# Mutating a minibinder against PaaJ

The target is the bacterial phenylacetate-CoA oxygenase subunit PaaJ.

Target sequence: MTAFAVAARVQDPELPWLTLADLGILREVEELADRVVVTITPTYSGCPAMGAIRDDLTGALRAAGYGRVEVRTVLTPAWTTDWITPAGREKLTAAGIAPPGPAPRRAAGPVPLTLFAVRPPVPCPRCGAPDSEQIAAFSATACRELRRCPACREPFEHVKEI

Starting minibinder: GRERRQRMIERMRRESPELGDEMERMDREFEEIADELERGGDKAEAKRRFDAAMRDYDRVFAEYAAGKPAAVHRLMPAIFMYHARRFYRLERR

All structures and changes in binding described here come from computer prediction, and none is measured in a laboratory.

## His73→Ile/Arg92→Ile

In the starting binder, which is the first template, His73 rests against target Ala140 and Thr141, while Arg92 touches target Arg153 and hydrogen-bonds to the Cys152 backbone. What happens if both become isoleucine?

The variant ranks about the same, and the template stays. Ile73 only grazes target Ser139 and Ala140, and Ile92 keeps the Arg153 contact without the hydrogen bond. Either the lost interactions matter little or the mutations offset each other.

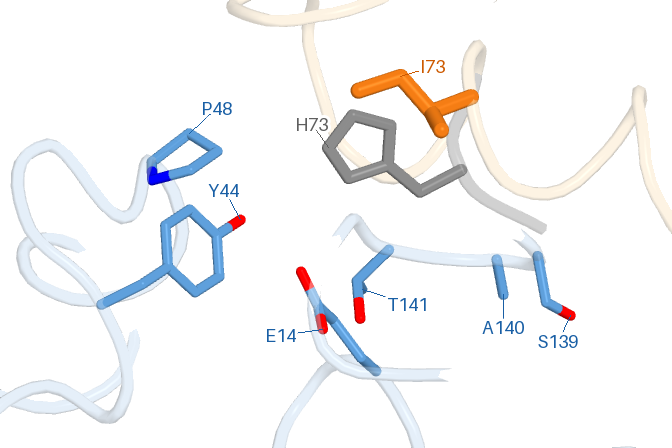
His73→Ile, with the old side chain in gray, the new one in orange and target residues, including Ser139, Ala140 and Thr141, in blue. The close-ups each come from a single predicted structure, whose polar contacts are dashed; a bond that most other predictions lack is treated as absent in the text.

## Ala70→Leu/Arg92→Ala

Binder Ala70 touches target Glu14, and Arg92, at the other end of helix 4, meets target Cys152 and Arg153. How does the design fare with leucine at 70 and alanine at 92?

It is predicted to bind better and becomes the template. Leu70 reaches target Pro13 as well as Glu14, Ala92 still touches Arg153, and binder Tyr57 gains a hydrogen bond to the backbone of target Phe138. The added packing may help, as may removing a positive charge beside Arg153.

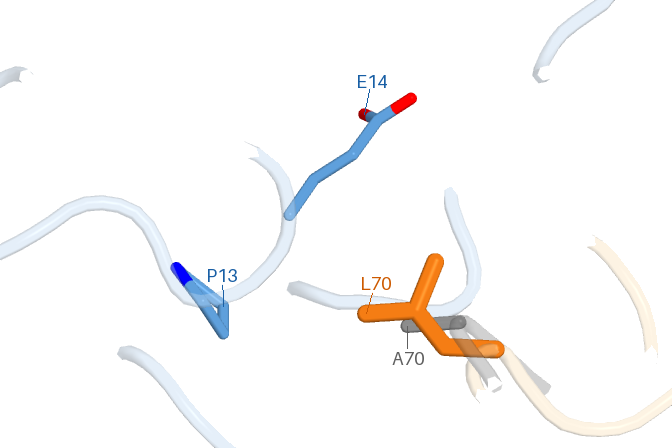
Ala70→Leu beside target Pro13 and Glu14.

## Leu70→Ala/His73→Arg

Binder Leu70 lies against target Pro13 and Glu14, and His73 now hydrogen-bonds to the backbone of target Ala140. What if position 70 returns to alanine while 73 becomes arginine?

The calculation favors this step, and both mutations carry forward. Ala70 makes only faint contact, but Arg73 keeps the backbone bond and adds a salt bridge to target Glu14. A long, positive side chain plausibly suits this acidic spot, although the arginine is not tested alone.

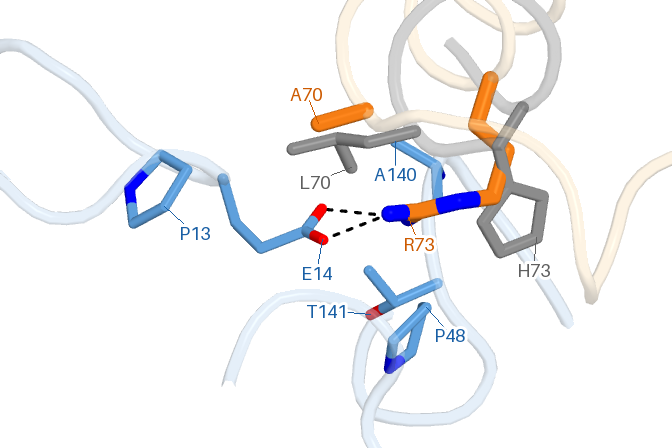
His73→Arg and Leu70→Ala near target Pro13, Glu14 and Ala140.

## Pro77→Tyr/Phe80→Ala

In binder helix 4, Pro77 touches target Ser139 and Ala140, and Phe80 touches target Ile135 and Leu146. What comes of tyrosine at 77 with alanine at 80?

By the model, this variant is more likely to bind, so it is the new template. Tyr77 keeps the proline's contacts and extends to target Leu146 and Glu157, while Ala80 has no lasting contact. The tyrosine may fill space that the phenylalanine vacates, and removing a proline may also steady the helix.

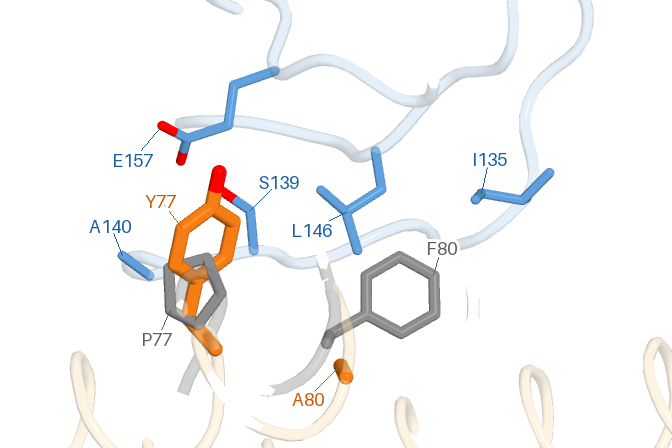
Pro77→Tyr and Phe80→Ala with target Ile135, Ser139, Ala140, Leu146 and Glu157.

## Met54→Trp/Tyr88→Glu

Binder Met54 brushes target Ile135, Ala136 and Leu146, while Tyr88 lies against target Ile135 and Arg148. What do tryptophan at 54 and glutamate at 88 do?

The pair ranks far worse and is dropped. The model cannot place the binder reliably, so there are no new contacts to interpret. Tryptophan may crowd the target strand, or glutamate may be a poor substitute for a ring beside the nonpolar Ile135.

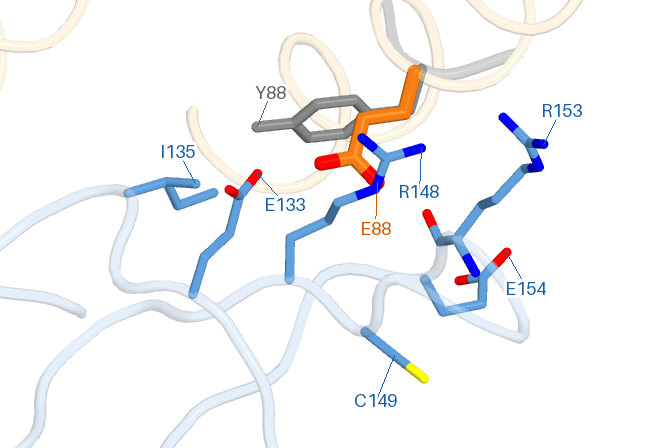
Tyr88→Glu, laid onto the template's pose, near target Glu133, Ile135 and Arg148.

## Asp58→Tyr/Arg85→Met

Asp58, in binder helix 3, nestles against target Ala136, Ala137 and Phe138 and hydrogen-bonds to the backbone of the latter two. Binder Arg85 forms a salt bridge with target Glu154 and touches Pro155. What if they become tyrosine and methionine, respectively?

The calculation strongly disfavors the change, and the template is kept. No dependable arrangement of the complex emerges. Both mutations remove a charged group with a specific partner, so either could be responsible.

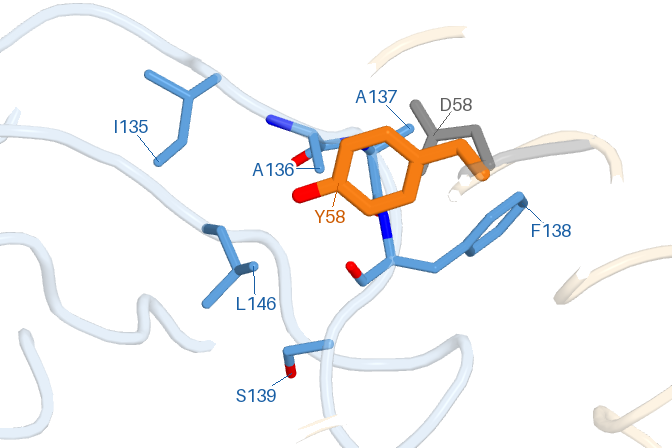
Asp58→Tyr, laid onto the template's pose, beside target Ala136, Ala137 and Phe138.

## Asp58→Leu/Tyr88→Ile

Binder Asp58 holds the backbone of target Ala137 and Phe138, and Tyr88 covers target Ile135 and Arg148. How do leucine at 58 and isoleucine at 88 compare?

This variant is predicted to bind far worse, with no trustworthy placement, and is set aside. Leucine is close to aspartate in size, but its side chain cannot accept hydrogen bonds, a likely cost here. Losing the ring at 88 may also contribute.

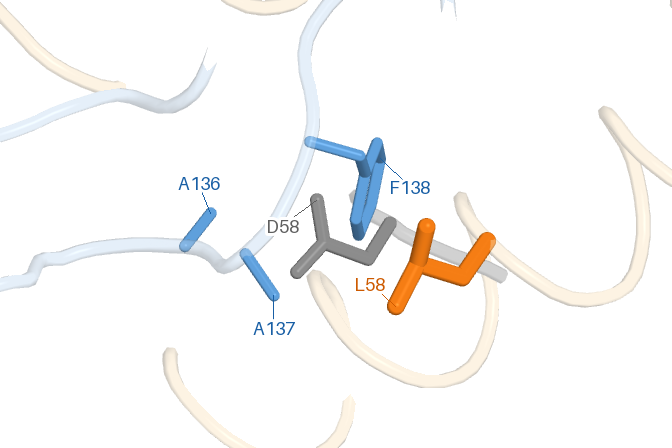
Asp58→Leu with target Ala136, Ala137 and Phe138.

## Phe61→Trp/Ala84→Gly

Binder Phe61 fits against Phe138, Ala140, Thr141 and Ala142 in a target loop, and binder Ala84 touches target Pro155. What follows from tryptophan at 61 and glycine at 84?

The design ranks far worse, leaving the template in place. Trp61 gains a hydrogen bond to the backbone of target Ser139, but binder Tyr57 loses its own, and Gly84 hardly reaches Pro155. The larger ring may disturb the fit at the loop, while glycine may loosen helix 4.

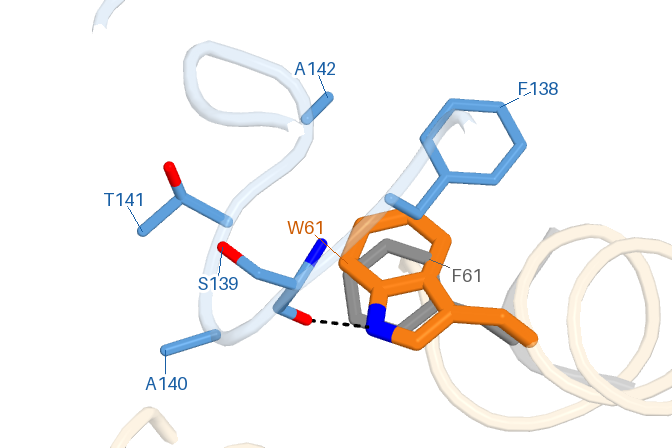
Phe61→Trp against target residues Phe138 to Ala142.

## Ala70→Val/Arg73→Lys

Binder Ala70 skims target Glu14, while Arg73 pairs with that glutamate and bonds to the backbone of target Ala140. Does it matter if they become valine and lysine?

By the model, the variant is less likely to bind, and it is not kept. Val70 touches Glu14, but Lys73 makes neither of the arginine's bonds. Positive charge alone seems insufficient, perhaps because it takes arginine's longer, forked side chain to reach both partners.

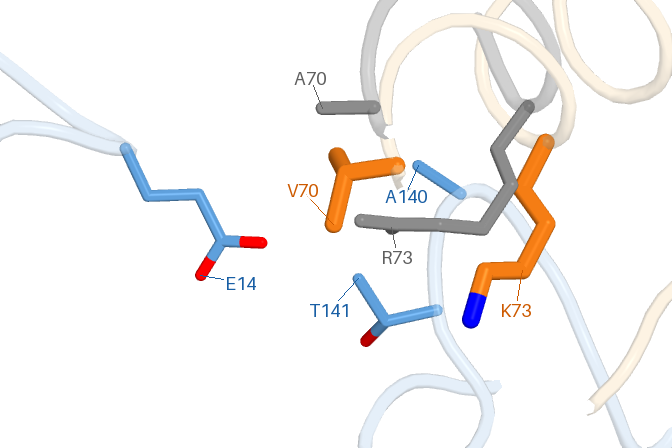
Arg73→Lys and Ala70→Val near target Glu14, Ala140 and Thr141.

## Phe61→Ile/Tyr77→Arg

Binder Phe61 spans the target loop from Phe138 to Ala142, and Tyr77 touches target Ser139, Ala140, Leu146 and Glu157. What if these rings give way to isoleucine and arginine?

Predicted binding is far worse, so the template stands. Ile61 touches only target Phe138. Arg77 forms salt bridges with target Glu14 and Glu157, but sits near the positive Arg144. Lost packing and charge repulsion probably outweigh the new bridges.

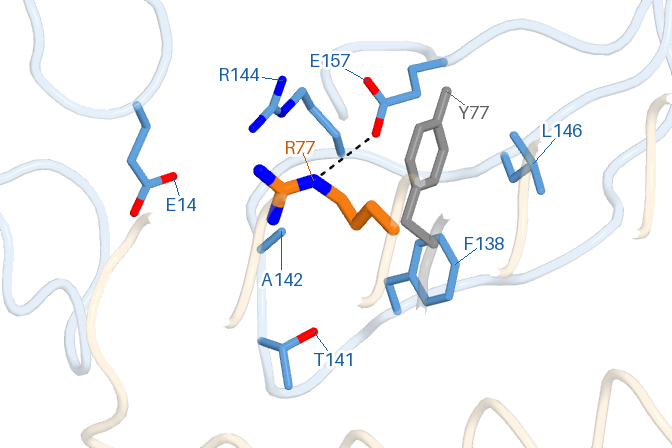
Tyr77→Arg among target Glu14, Phe138, Arg144 and Glu157.

## Phe61→Met/Ala92→Glu

Binder Phe61 lies along that same loop, and Ala92 touches target Arg153. How does methionine at 61 do alongside glutamate at 92?

The step is disfavored by the calculation and is not carried forward. Met61 retains only target Phe138, and Glu92 touches Arg153 without forming a salt bridge. A flexible chain apparently covers the loop less well than a flat ring.

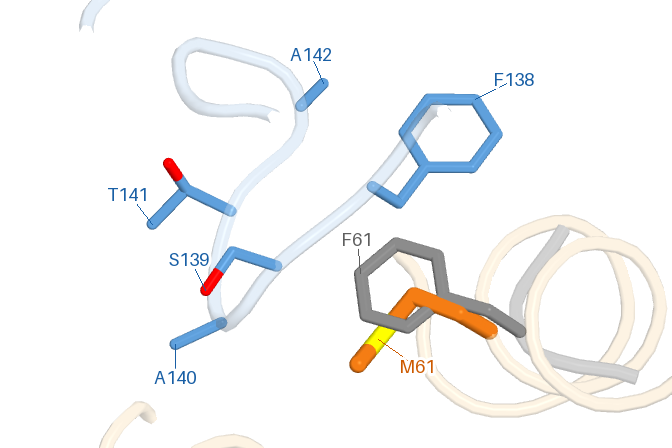
Phe61→Met beside target residues Phe138 to Ala142.

## Asp58→Leu/Arg85→Tyr

Binder Asp58 bonds to the target backbone at Ala137 and Phe138, and Arg85 pairs with target Glu154. What is the effect of leucine at 58 with tyrosine at 85?

The model finds binding much less likely, and the template is unchanged. The binder's position is too uncertain to read contacts from. Leucine again removes the hydrogen-bonding side chain, though the lost charge at 85 could matter too.

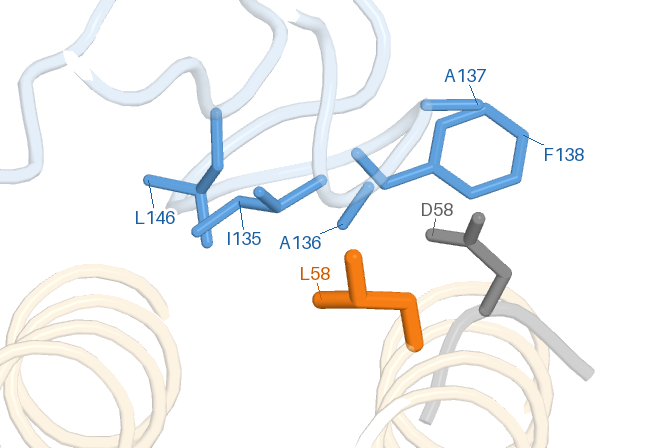
Asp58→Leu, laid onto the template's pose, near target Ala136, Ala137 and Phe138.

## Tyr57→Gln/Asp58→Lys

Binder Tyr57 touches target Ala136 and hydrogen-bonds to the Ser139 backbone, next to where Asp58 holds target Ala137 and Phe138. Suppose these neighbors become glutamine and lysine?

The variant ranks far worse, lacks a reliable docked position and is discarded. Aspartate presumably accepts hydrogen bonds from backbone NH groups, which lysine's side chain cannot do. Glutamine also gives up the aromatic surface at 57.

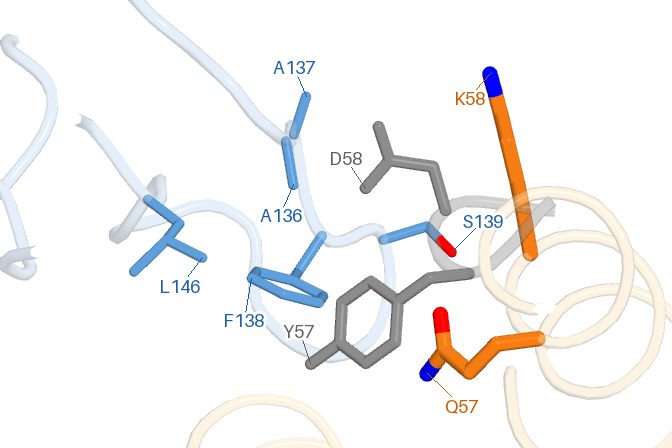
Asp58→Lys and Tyr57→Gln with target Ala136 to Ser139 and Leu146.

## Arg85→Tyr/Tyr88→Asp

Binder Arg85 meets target Glu154 and Pro155, and Tyr88 meets target Ile135 and Arg148. What happens with tyrosine at 85 and aspartate at 88?

The pair is strongly disfavored by the calculation, and the template remains. Asp88 gains a salt bridge to target Arg148, but the Ile135 contact goes, as does the bridge from position 85 to Glu154. Binder Lys47 and Asp51 also end up near like charges, target Arg148 and Glu133. The new charge pairing seems unable to repay these costs.

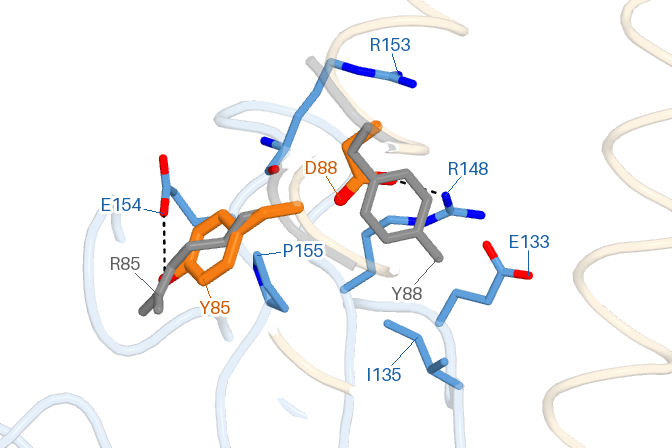
Tyr88→Asp and Arg85→Tyr near target Ile135, Arg148, Glu154 and Pro155.

## Tyr77→Val/Tyr88→Trp

Binder Tyr77 stretches from target Ser139 and Ala140 to Leu146 and Glu157, while Tyr88 rests on target Ile135 and Arg148. What if the first shrinks to valine and the second grows to tryptophan?

The result is predicted to bind far worse and is not adopted. Val77 reaches only Glu157, and Trp88 trades Ile135 for target Arg153. Valine looks too short for its site, and tryptophan's extra bulk may be poorly placed.

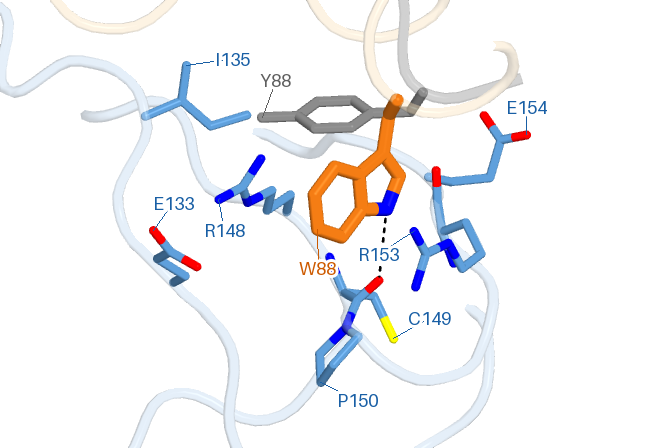
Tyr88→Trp among target Ile135, Arg148 and Arg153.

## Ile9→Leu/Tyr77→Arg

Ile9, in binder helix 1, has no consistent target contact, whereas Tyr77 touches target Ser139, Ala140, Leu146 and Glu157. How do leucine at 9 and arginine at 77 fare?

They rank far worse, and the template holds. Arg77 again bridges to target Glu14 and Glu157 while lying close to Arg144. The binder shifts, and its Tyr57 loses hold of target Ala136 and Ser139. Since the mutation at 9 is mild and outside the interface, the arginine is the likelier cause.

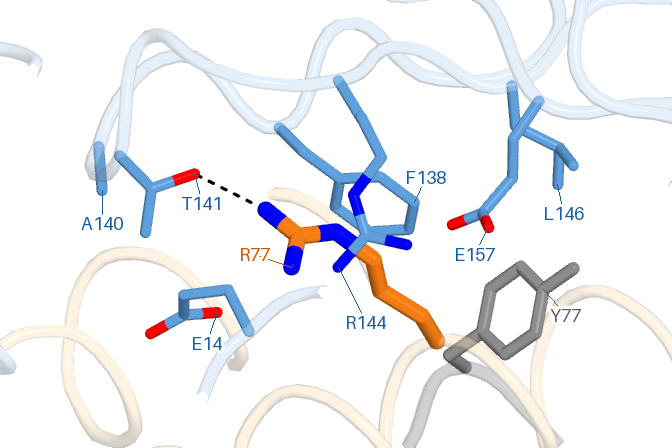
Tyr77→Arg with target Glu14, Arg144, Leu146 and Glu157.

## Phe61→Asn/Arg85→Tyr

Binder Phe61 covers the target loop around Ala140, and Arg85 pairs with target Glu154. What results from asparagine at 61 and tyrosine at 85?

By the model, binding is much less likely, and neither mutation is kept. The predicted complex is too uncertain for contacts to explain why. A small polar residue probably cannot replace the ring at 61, and tyrosine lacks the charge for the bridge at 85.

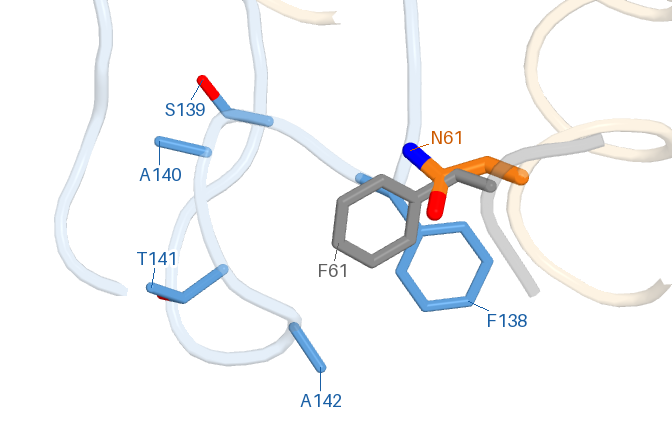
Phe61→Asn beside target residues Phe138 to Ala142.

## His73→Arg/Pro77→Tyr/Phe80→Ala/Arg92→Ala

Which design ranks best overall? It is the template from the fourth step, which carries these four mutations. It is predicted to bind far better than the start, and the model is confident of its interface.

Final sequence: GRERRQRMIERMRRESPELGDEMERMDREFEEIADELERGGDKAEAKRRFDAAMRDYDRVFAEYAAGKPAAVRRLMYAIAMYHARRFYRLEAR

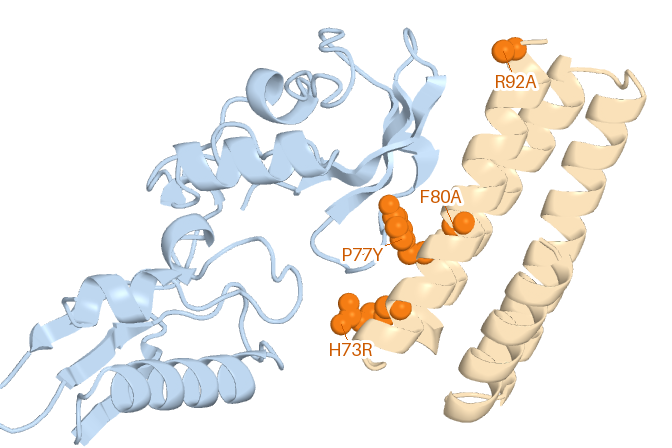
The whole final complex, with the target in pale blue, the binder in pale orange and the side chains that differ from the start as orange spheres.

So what does PaaJ want from a binder? The predictions favor a close fit around the target loop from Ala137 to Ala142. On binder helix 3, that means an aspartate at 58 and a tyrosine at 57 to bond with the loop's backbone, and a phenylalanine at 61 to lie across it.

On helix 4, they favor arginine at 73 to link target Glu14 and Ala140, and tyrosine at 77 to reach from the loop to target Leu146 and Glu157. Farther along, binder Met81 and Ala84 cover target Pro155, arginine at 85 pairs with target Glu154, and tyrosine at 88 covers target Ile135 and Arg148. Alanine suffices at 80 and 92.

The predictions disfavor variants that replace binder Asp58, Phe61, Arg85 or Tyr88, put lysine at 73, or put arginine or valine at 77. Because the mutations come in pairs, each preference is an inference. The recurring pattern is that the predictions favor keeping backbone hydrogen bonds and well-fitted aromatic rings, even over gaining new salt bridges.